Nanobody variants against a bacterial DUF4440 domain-containing protein

Target, a DUF4440 domain-containing protein: MLATTPLEAVKELDDALERGDLEAVLSFYEDDAVVVVEPGRLARGKKDLGEFFTYLFTLTPSARQIKTRVIEAGNIALFISKWVFSGFDGNGQPISREAIATCVFRKNADEKWRLVIDNSFGPAILETTDP

Starting nanobody, numbered sequentially along the chain: QVQLQESGGGLVQAGDSLRLSCAASGRLSSKDAMGWFRQAPGKEREFVAASNSVPVLRDSVKGRFTISRNNAKNTVYLQMNSLKPEDTAVYYCVAILPKDDDPFSFGGLDFYWGQGTQVTVSS

Co-folded model of the target and the binder:
């Protein structure tokens, strides 16, 4: 299935995350993509992202997009979403976190949208001041 | 510090079963994730399975592989049934420890890798 819009790419990425398909998850990222893994910390490149997503898989993750907006400008898109991460910790206790994502996609020559900047924490990154 | 020791690899025929074990020594709690990756010659290391409260397996091994964990021994097992030549790889154990036991502390994750055990499936 080809992701012809940023929102379709997100839906397919969320599905791949839920089924633990690392190759599929990584296919939605540019080779030089940057992911905010938590406020104040970035992961770069497929190796670091692979380790990050492997950990997420152990939480039995589910992502739900509650409200989304997409602003496209040529081959670049700003994706903004209120979303919920759900899963289970190592003791089997349910965990969840709601956040506002602000992500940047690029449409490449193959007509597929891929993430360049995955900031799933959105403006919350402002709370990690580095003096 | 966590040290991981894999065992149970070997040479088998298609259709056979193998059970891999990975024992962890050092500080590892039942909340910390353990799992398996594999790497075939000339390919990238790929996810196979991880154990938390619910096991997660890559789609290509679902129904054939099972992951289980003995928390008292800090040992994770990969039961591999109905093996295929495509399963031939070095299998690596991994332990993933979130900082401060916070499951959302993604940037503070510590990854520990074993040395690997070879699994070869001949047709």
């Amino acid at each position: 299935m080809l992701a012809t819009t940023p929102l379709e790419a997100v839906k397919e990425l969320d599905d791949a995350l839920e089924r633990g398909d690392l190759e599929a998850v990584l296919s939605f990222y540019e080779d030089d993509a940057v992911v905010v893994v938590e406020p104040g910390r970035l992961a770069r490149g497929k190796k670091d992202l692979g380790e990050f997503f492997t950990y997420l898989f152990t939480l039995t993750p589910s992502a739900r997009q509650i409200k989304t907006r997409v602003i496209e400008a040529g081959n670049i898109a700003l994706f903004i979403s209120k979303w919920v991460f759900s899963g289970f910790d190592g003791n089997g206790q349910p965990i969840s976190r709601e956040a506002i994502a602000t992500c940047v996609f690029r449409k490449n020559a193959d007509e597929k949208w891929r993430l360049v900047i995955d900031n799933s924490f959105g403006p919350a990154i402002l709370e990690t001041t580095d003096p | 510090q966590v040290q991981l020791q894999e065992s149970g690899g070997g040479l088998v025929q298609a259709g056979d079963s193998l059970r891999l074990s990975c024992a962890a020594s050092g500080r590892l709690s039942s909340k910390d994730a353990m799992g398996w990756f594999r790497q075939a010659p000339g390919k990238e290391r790929e996810f196979v399975a991880a154990s938390n409260s619910v096991p997660v397996l890559r789609d290509s091994v679902k129904g054939r592989f099972t992951i289980s964990r003995n928390n008292a021994k800090n040992t994770v097992y990969l039961q591999m049934n109905s093996l295929k030549p495509e399963d031939t790889a070095v299998y690596y154990c991994v332990a993933i420890l979130p900082k401060d036991d916070d499951p959302f502390s993604f940037g503070g994750l510590d990854f520990y890798w074993g040395q690997g055990t070879q699994v070869t499936v001949s047709s």

Nothing here is measured; every structure and every effect on binding is a prediction.

1. The predicted effect of P103E+G107Y+L109I on binding, judged against the starting design, is a reduction. The mutations add charge and bulk to the binder's CDR3, but neither design has a reliable position on the target, so contacts cannot explain the drop. The start remains the running best.

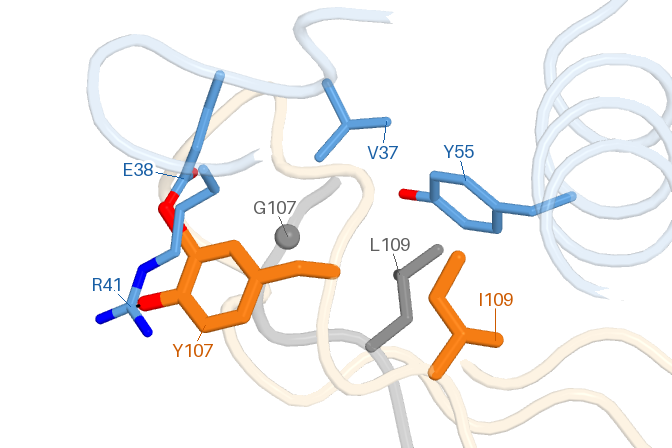
G107Y and L109I near target Val37, Glu38, Arg41 and Tyr55, with old side chains gray, new ones orange and target residues blue. In every panel, a dashed line is a polar contact in that particular model; the discussion ignores those that don't recur across predictions.

2. The likely effect of D59N+G107N+G108W is that binding gets weaker. The binder gives up a CDR2 charge and two flexible CDR3 glycines, and its placement stays uncertain. The variant is dropped.

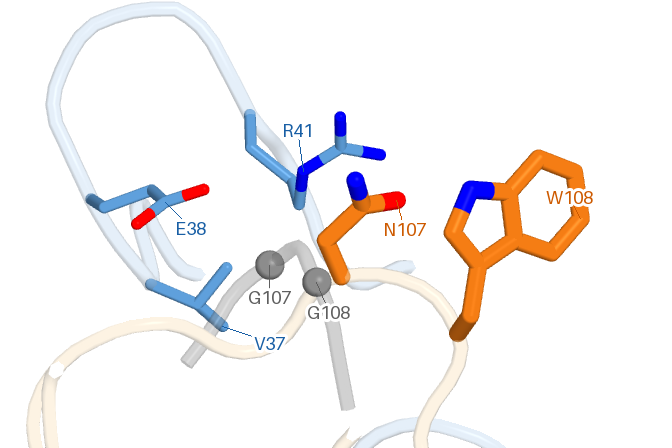
G107N and G108W with target Val37, Glu38 and Arg41.

3. If I96L+P103I+G107W goes ahead, the running best is expected to remain the better binder. These hydrophobic CDR3 mutations yield no dependable pose. Every variant replacing binder Gly107 has lost ground, which may reflect a need for glycine, though none changes it alone.

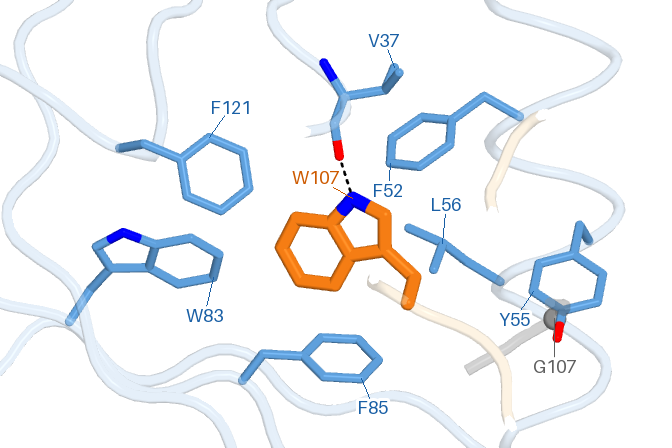
G107W with target Val37, Phe52, Tyr55 and Trp83, the old binder laid onto the new pose.

4. Bottom line on G108N: predicted binding essentially unaffected. The variant does settle on the target, where the new CDR3 amide hydrogen-bonds to target Arg41. That brings no clear advantage, and the binder keeps Gly108.

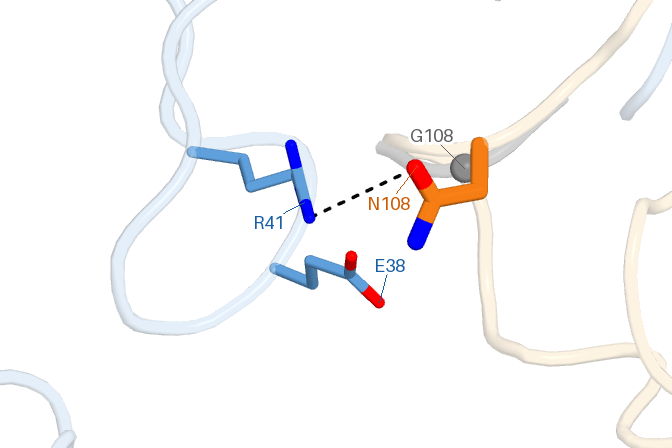
G108N with target Glu38 and Arg41.

5. Here F111Y is examined. Modelled binding is diminished by it. The mutation only adds a hydroxyl to a CDR3 ring, and without a trustworthy pose the cause is unclear. Binder Phe111 stays.

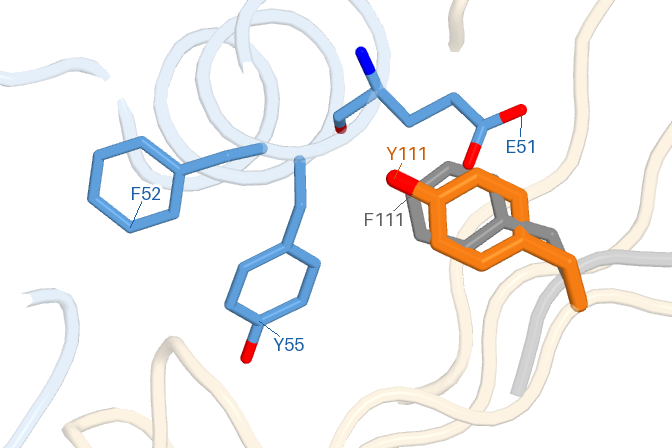
F111Y with target Glu51, Phe52 and Tyr55.

6. Adding N52D+P98D+F104Y to the binder is predicted to make binding weaker. CDR2 and CDR3 each gain a negative charge, and a CDR3 ring becomes more polar. The pose is unresolved, no single mutation can be blamed, and all are discarded.

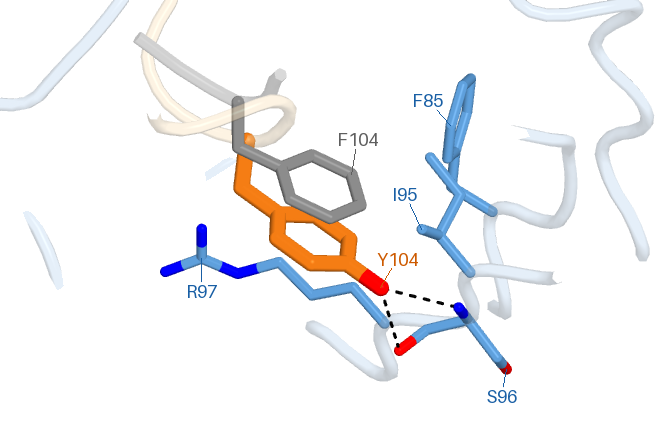
F104Y with target Phe85, Ile95, Ser96 and Arg97.

7. The computed effect of P103Y on binding, judged against the running best, is a reduction. There are no reliable contacts to compare. Glutamate, isoleucine and tyrosine here have all appeared in losing variants, so the retained binder Pro103 may help shape CDR3.

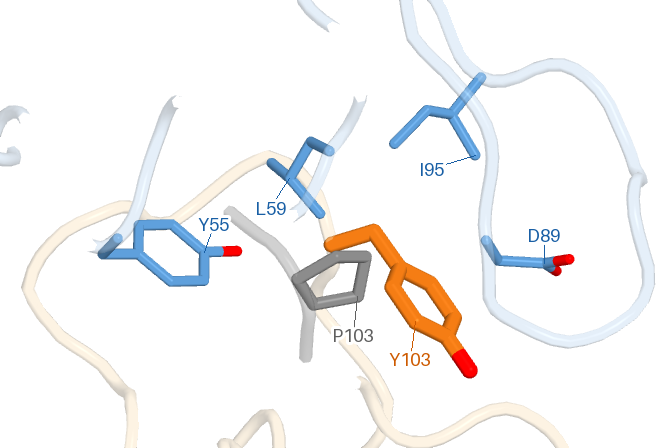
P103Y with target Tyr55, Leu59, Asp89 and Ile95.

8. The likely effect of S105A is that binding gets stronger. The previously uncertain pose becomes defined, with CDR3 Ala105 resting against the target's helical Phe52 and Tyr55. A methyl group plausibly suits these rings better than a hydroxyl that needs a polar partner. This variant becomes the running best.

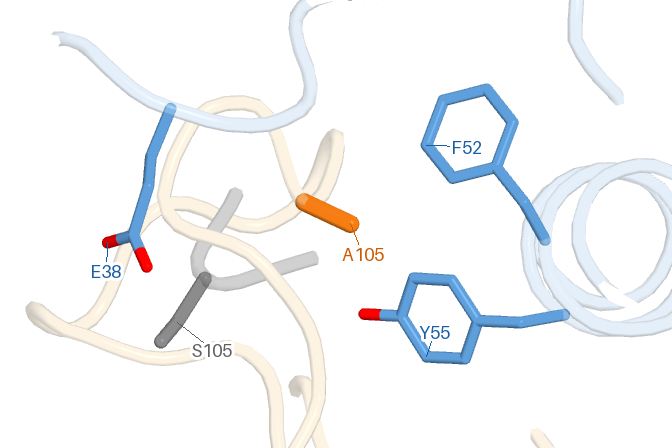
S105A with target Glu38, Phe52 and Tyr55.

9. If S53Q goes ahead, the running best is predicted to stay the better binder. In CDR2, Ser53 makes a backbone-to-backbone hydrogen bond with target Thr58 and nestles against target Leu59 and Phe88. With glutamine the pose becomes uncertain again, suggesting too little room for a long side chain.

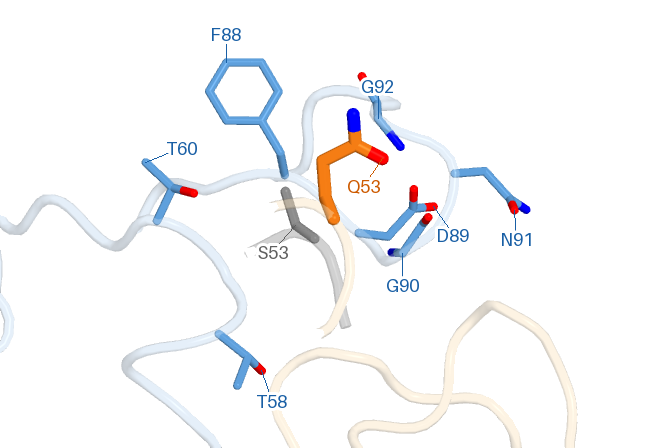
S53Q with target Thr58, Thr60, Phe88 and Asp89.

10. Bottom line on P98N: greatly improved predicted binding. CDR3 Pro98 lies against target Tyr55; asparagine keeps that contact and adds a hydrogen bond to it. The pose also shifts: binder Lys31 meets target Gly90, framework Phe37 meets target Thr54, and binder Ala33 moves from target Tyr55 to Thr58. Binder Ser53 loses its backbone bond with target Thr58 and its contact with Leu59. The gain may come from the new bond, a backbone freed of proline, or both. P98N is carried forward.

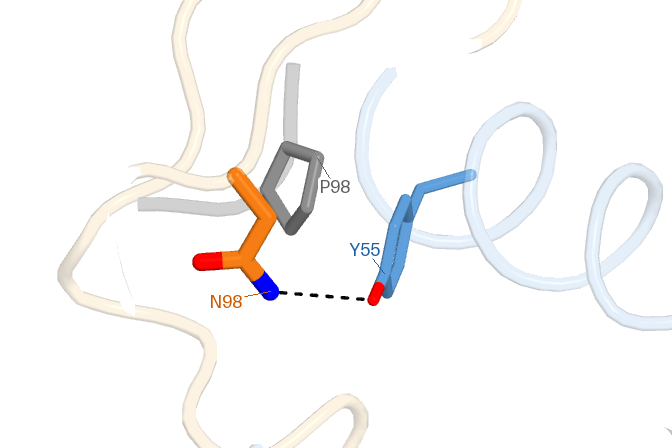
P98N with target Tyr55, the old binder laid onto the new pose.

11. Here N52G+V54G+L57Y is examined. Predicted binding is enhanced by it. These CDR2 positions only graze the target before and after: 52 near target Thr58, 54 near Thr60 and 57 near Arg19. The clearer change is at binder Ser53, which gives up a hydrogen bond to the backbone of target Asp89 and bonds instead to Thr60 and the Thr58 backbone. The flanking glycines may let the serine settle there, although no mutation is isolated. All three join the running best.

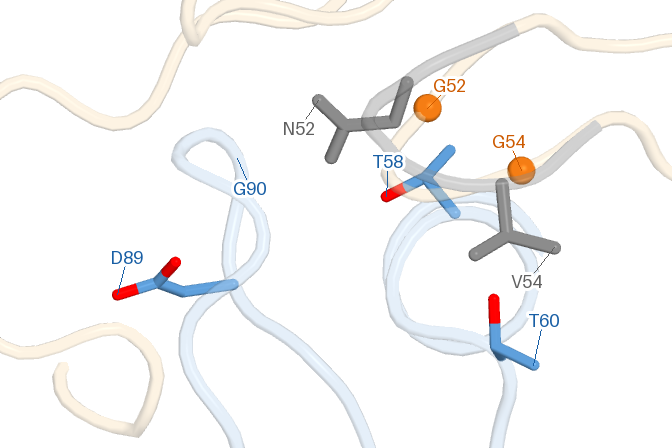
N52G and V54G with target Thr58, Thr60, Asp89 and Gly90.

12. Adding A33M+A105S should make predicted binding much weaker. CDR1 Met33 contacts target Thr58 as alanine does, and in this pose binder residue 105 only brushes target Glu38 either way. Elsewhere, framework Glu44 loses its salt bridge with target Lys46, binder Ser53 its bond to the backbone of target Phe88, and binder Asn98 its packing against target Tyr55. Methionine's bulk may displace the binder, but undoing the helpful S105A could also contribute. Both alanines stay.

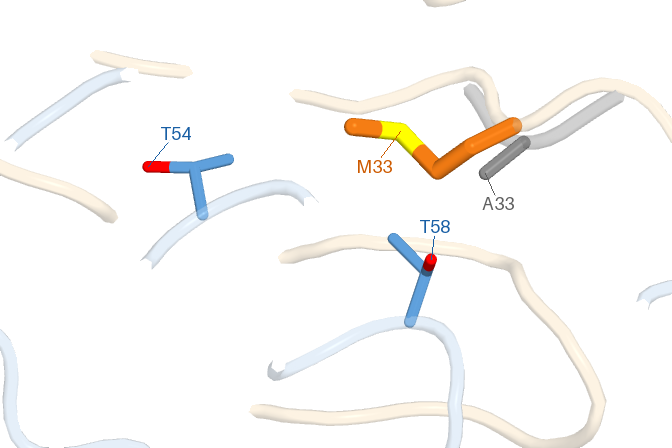
A33M with target Thr54 and Thr58.

13. The predicted effect of A33G+G52Q+R58D on binding, judged against the running best, is a reduction. Binder Gln52 gains a hydrogen bond to target Thr58, but binder Gly33 loses touch with that residue, and binder Ser53 loses its bonds to target Thr58 and Thr60. In CDR2, Arg58's salt bridge with target Glu23 gives way to an aspartate near target Asp21, probably a repulsive pairing. The losses seem to outweigh the gain, and the variant is dropped.

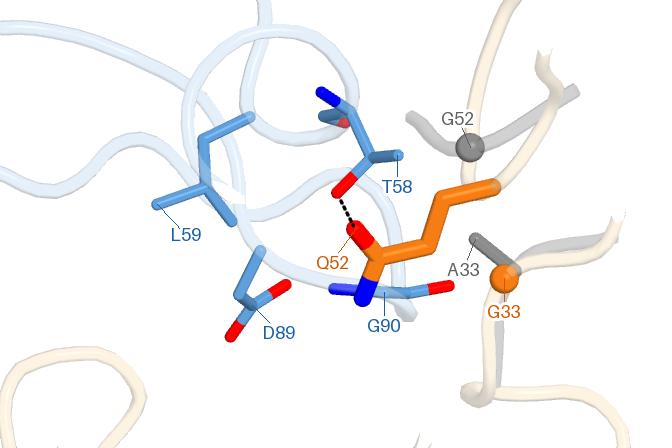
G52Q and A33G with target Thr58, Leu59, Asp89 and Gly90.

14. The likely effect of F106W+F111Y is that binding gets much weaker. CDR3 Phe106 sits among target Val37, Glu38, Phe52, Tyr55 and Leu56, its backbone bonded to Glu38. Tryptophan reaches target Phe121 but loses Glu38. Binder Tyr111 adds a bond to the backbone of target Glu51 while giving up phenylalanine's contact with Thr54. The binder's Glu44 salt bridge and Asn98 packing also go. The larger side chains may fit poorly, consistent with F111Y losing alone earlier. Neither is kept.

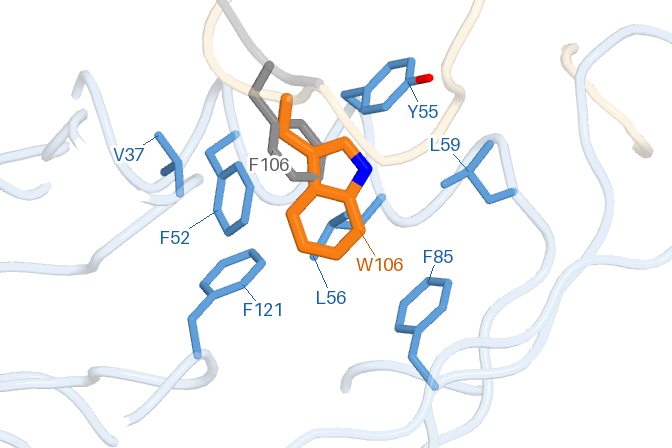
F106W with target Val37, Phe52, Tyr55, Leu56 and Phe121.

15. If G54T+F106L goes ahead, the running best is expected to remain the better binder by far. Binder Leu106 stops packing against target Glu38 and Leu56, though its backbone bonds to Glu38 and Arg41. Binder Thr54, like glycine, scarcely reaches target Thr60. Binder Val56 gains contact with target Gly20, but the binder loses its Glu44 salt bridge and Ser53's bonds to target Thr58. Threonine may restrict a CDR2 shape that glycine allows.

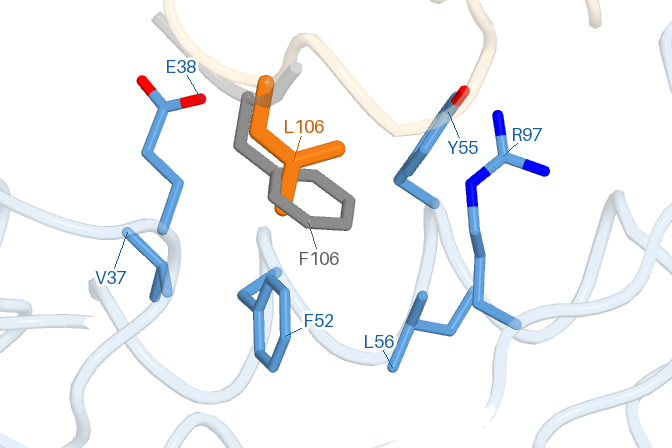
F106L with target Val37, Glu38, Phe52, Tyr55 and Leu56.

16. Bottom line on S53A: computed binding about the same. Alanine gives up the binder serine's side-chain hydrogen bonds, yet keeps the backbone bond with target Thr58 and lies against target Leu59 and Phe88. Taken with S53Q, this suggests that small size matters more than the hydroxyl. The running best keeps serine.

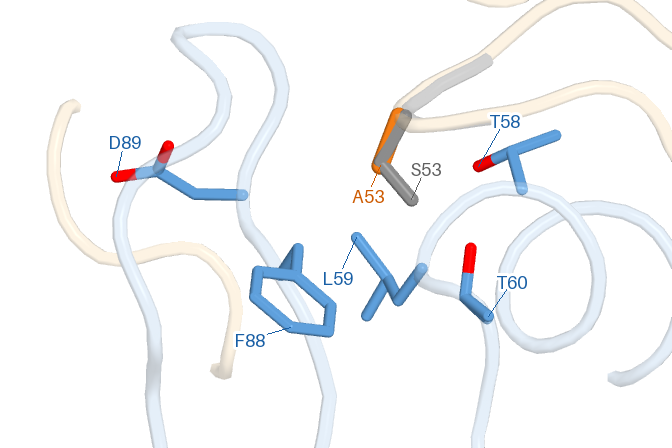
S53A with target Thr58, Leu59, Thr60 and Phe88.

17. Here N98H+F104L+F106L is examined. Predicted binding is largely unaffected by it. In CDR3, His98 touches target Tyr55 without asparagine's hydrogen bond, Leu104 keeps target Phe85, Ile95 and Arg97 but loses Ser96, and Leu106 keeps its hydrophobic partners. Backbone bonds to target Glu38 and the binder's Glu44 salt bridge disappear, while binder Leu109 gains target Phe52. Losing those polar links therefore seems insufficient to explain the earlier large drops, and leucine at 106 appears tolerable in this combination. The running best is unchanged.

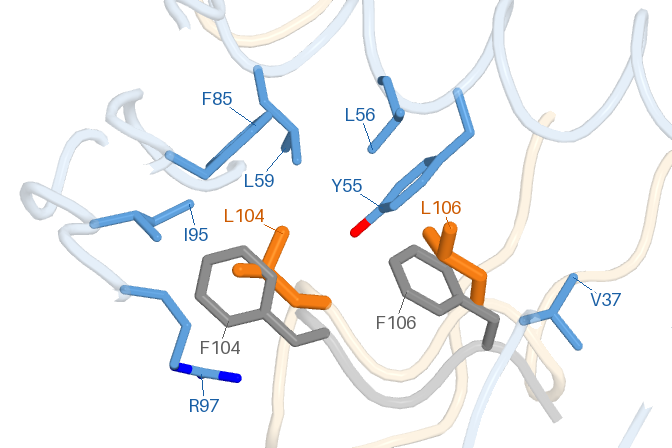
F106L and F104L with target Val37, Tyr55, Phe85, Ile95 and Arg97.

18. Adding D100G+L109V should make modelled binding tighter. CDR3 position 100 has no lasting target contact before or after, and binder Val109 leans on target Tyr55 as leucine does. Binder Phe111 now reaches Tyr55 too, and binder Phe106 trades packing against target Glu38 for Glu51. Binder Asn98's packing and Ser53's bond to target Phe88 are lost. The smaller residues may let CDR3 sit better against the helix, though their own contacts do not explain the gain. Both are kept.

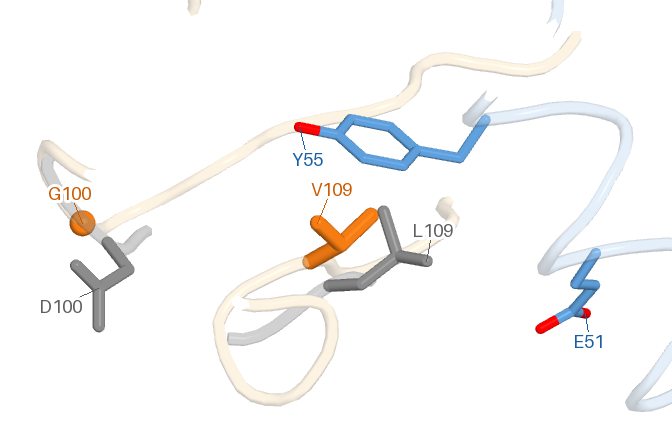
L109V and D100G with target Glu51 and Tyr55.

The overall best is variant 18, carrying N52G+V54G+L57Y+P98N+D100G+S105A+L109V. Its interface is confidently modelled, and its predicted binding is far better than the start's.

Final sequence: QVQLQESGGGLVQAGDSLRLSCAASGRLSSKDAMGWFRQAPGKEREFVAASGSGPVYRDSVKGRFTISRNNAKNTVYLQMNSLKPEDTAVYYCVAILNKGDDPFAFGGVDFYWGQGTQVTVSS

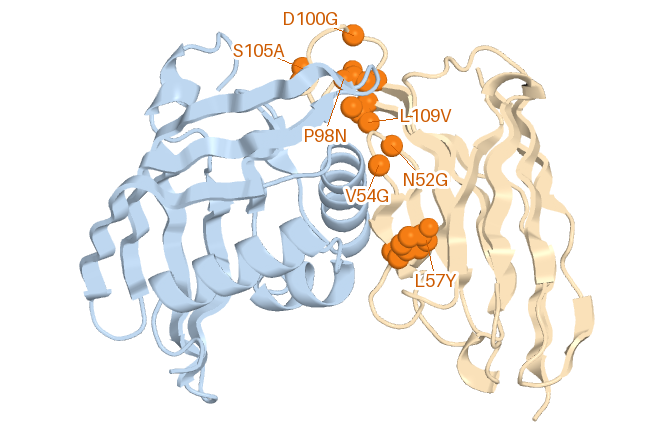
The whole final complex, with the target pale blue, the binder pale orange and side chains that differ from the start as orange spheres.

The predictions favor a mostly hydrophobic CDR3 gathered around target Tyr55. Binder Ile96, Phe106, Val109 and Phe111 surround that ring, Asn98 and the Pro103 backbone hydrogen-bond to it, and Phe104 covers the target strands at Phe85 and Ile95. Asparagine at binder position 98 and alanine at 105 have the clearest support, each having helped alone. Near target Thr58, the predictions favor small binder residues: alanine at 33, and serine or alanine at 53 between glycines. Framework Phe37 and Phe47 add packing at target Thr54, while binder Glu44, Arg58 and Asp59 pair with target Lys46, Glu23 and Arg19, respectively.

The predictions disfavor glutamine at binder position 53 and, in the starting design, tyrosine at 103 or 111. With less certainty, since these mutations came in combinations, they also argue against methionine or glycine at 33, threonine at 54, an acid at 58, tryptophan at 106 and replacing Gly107.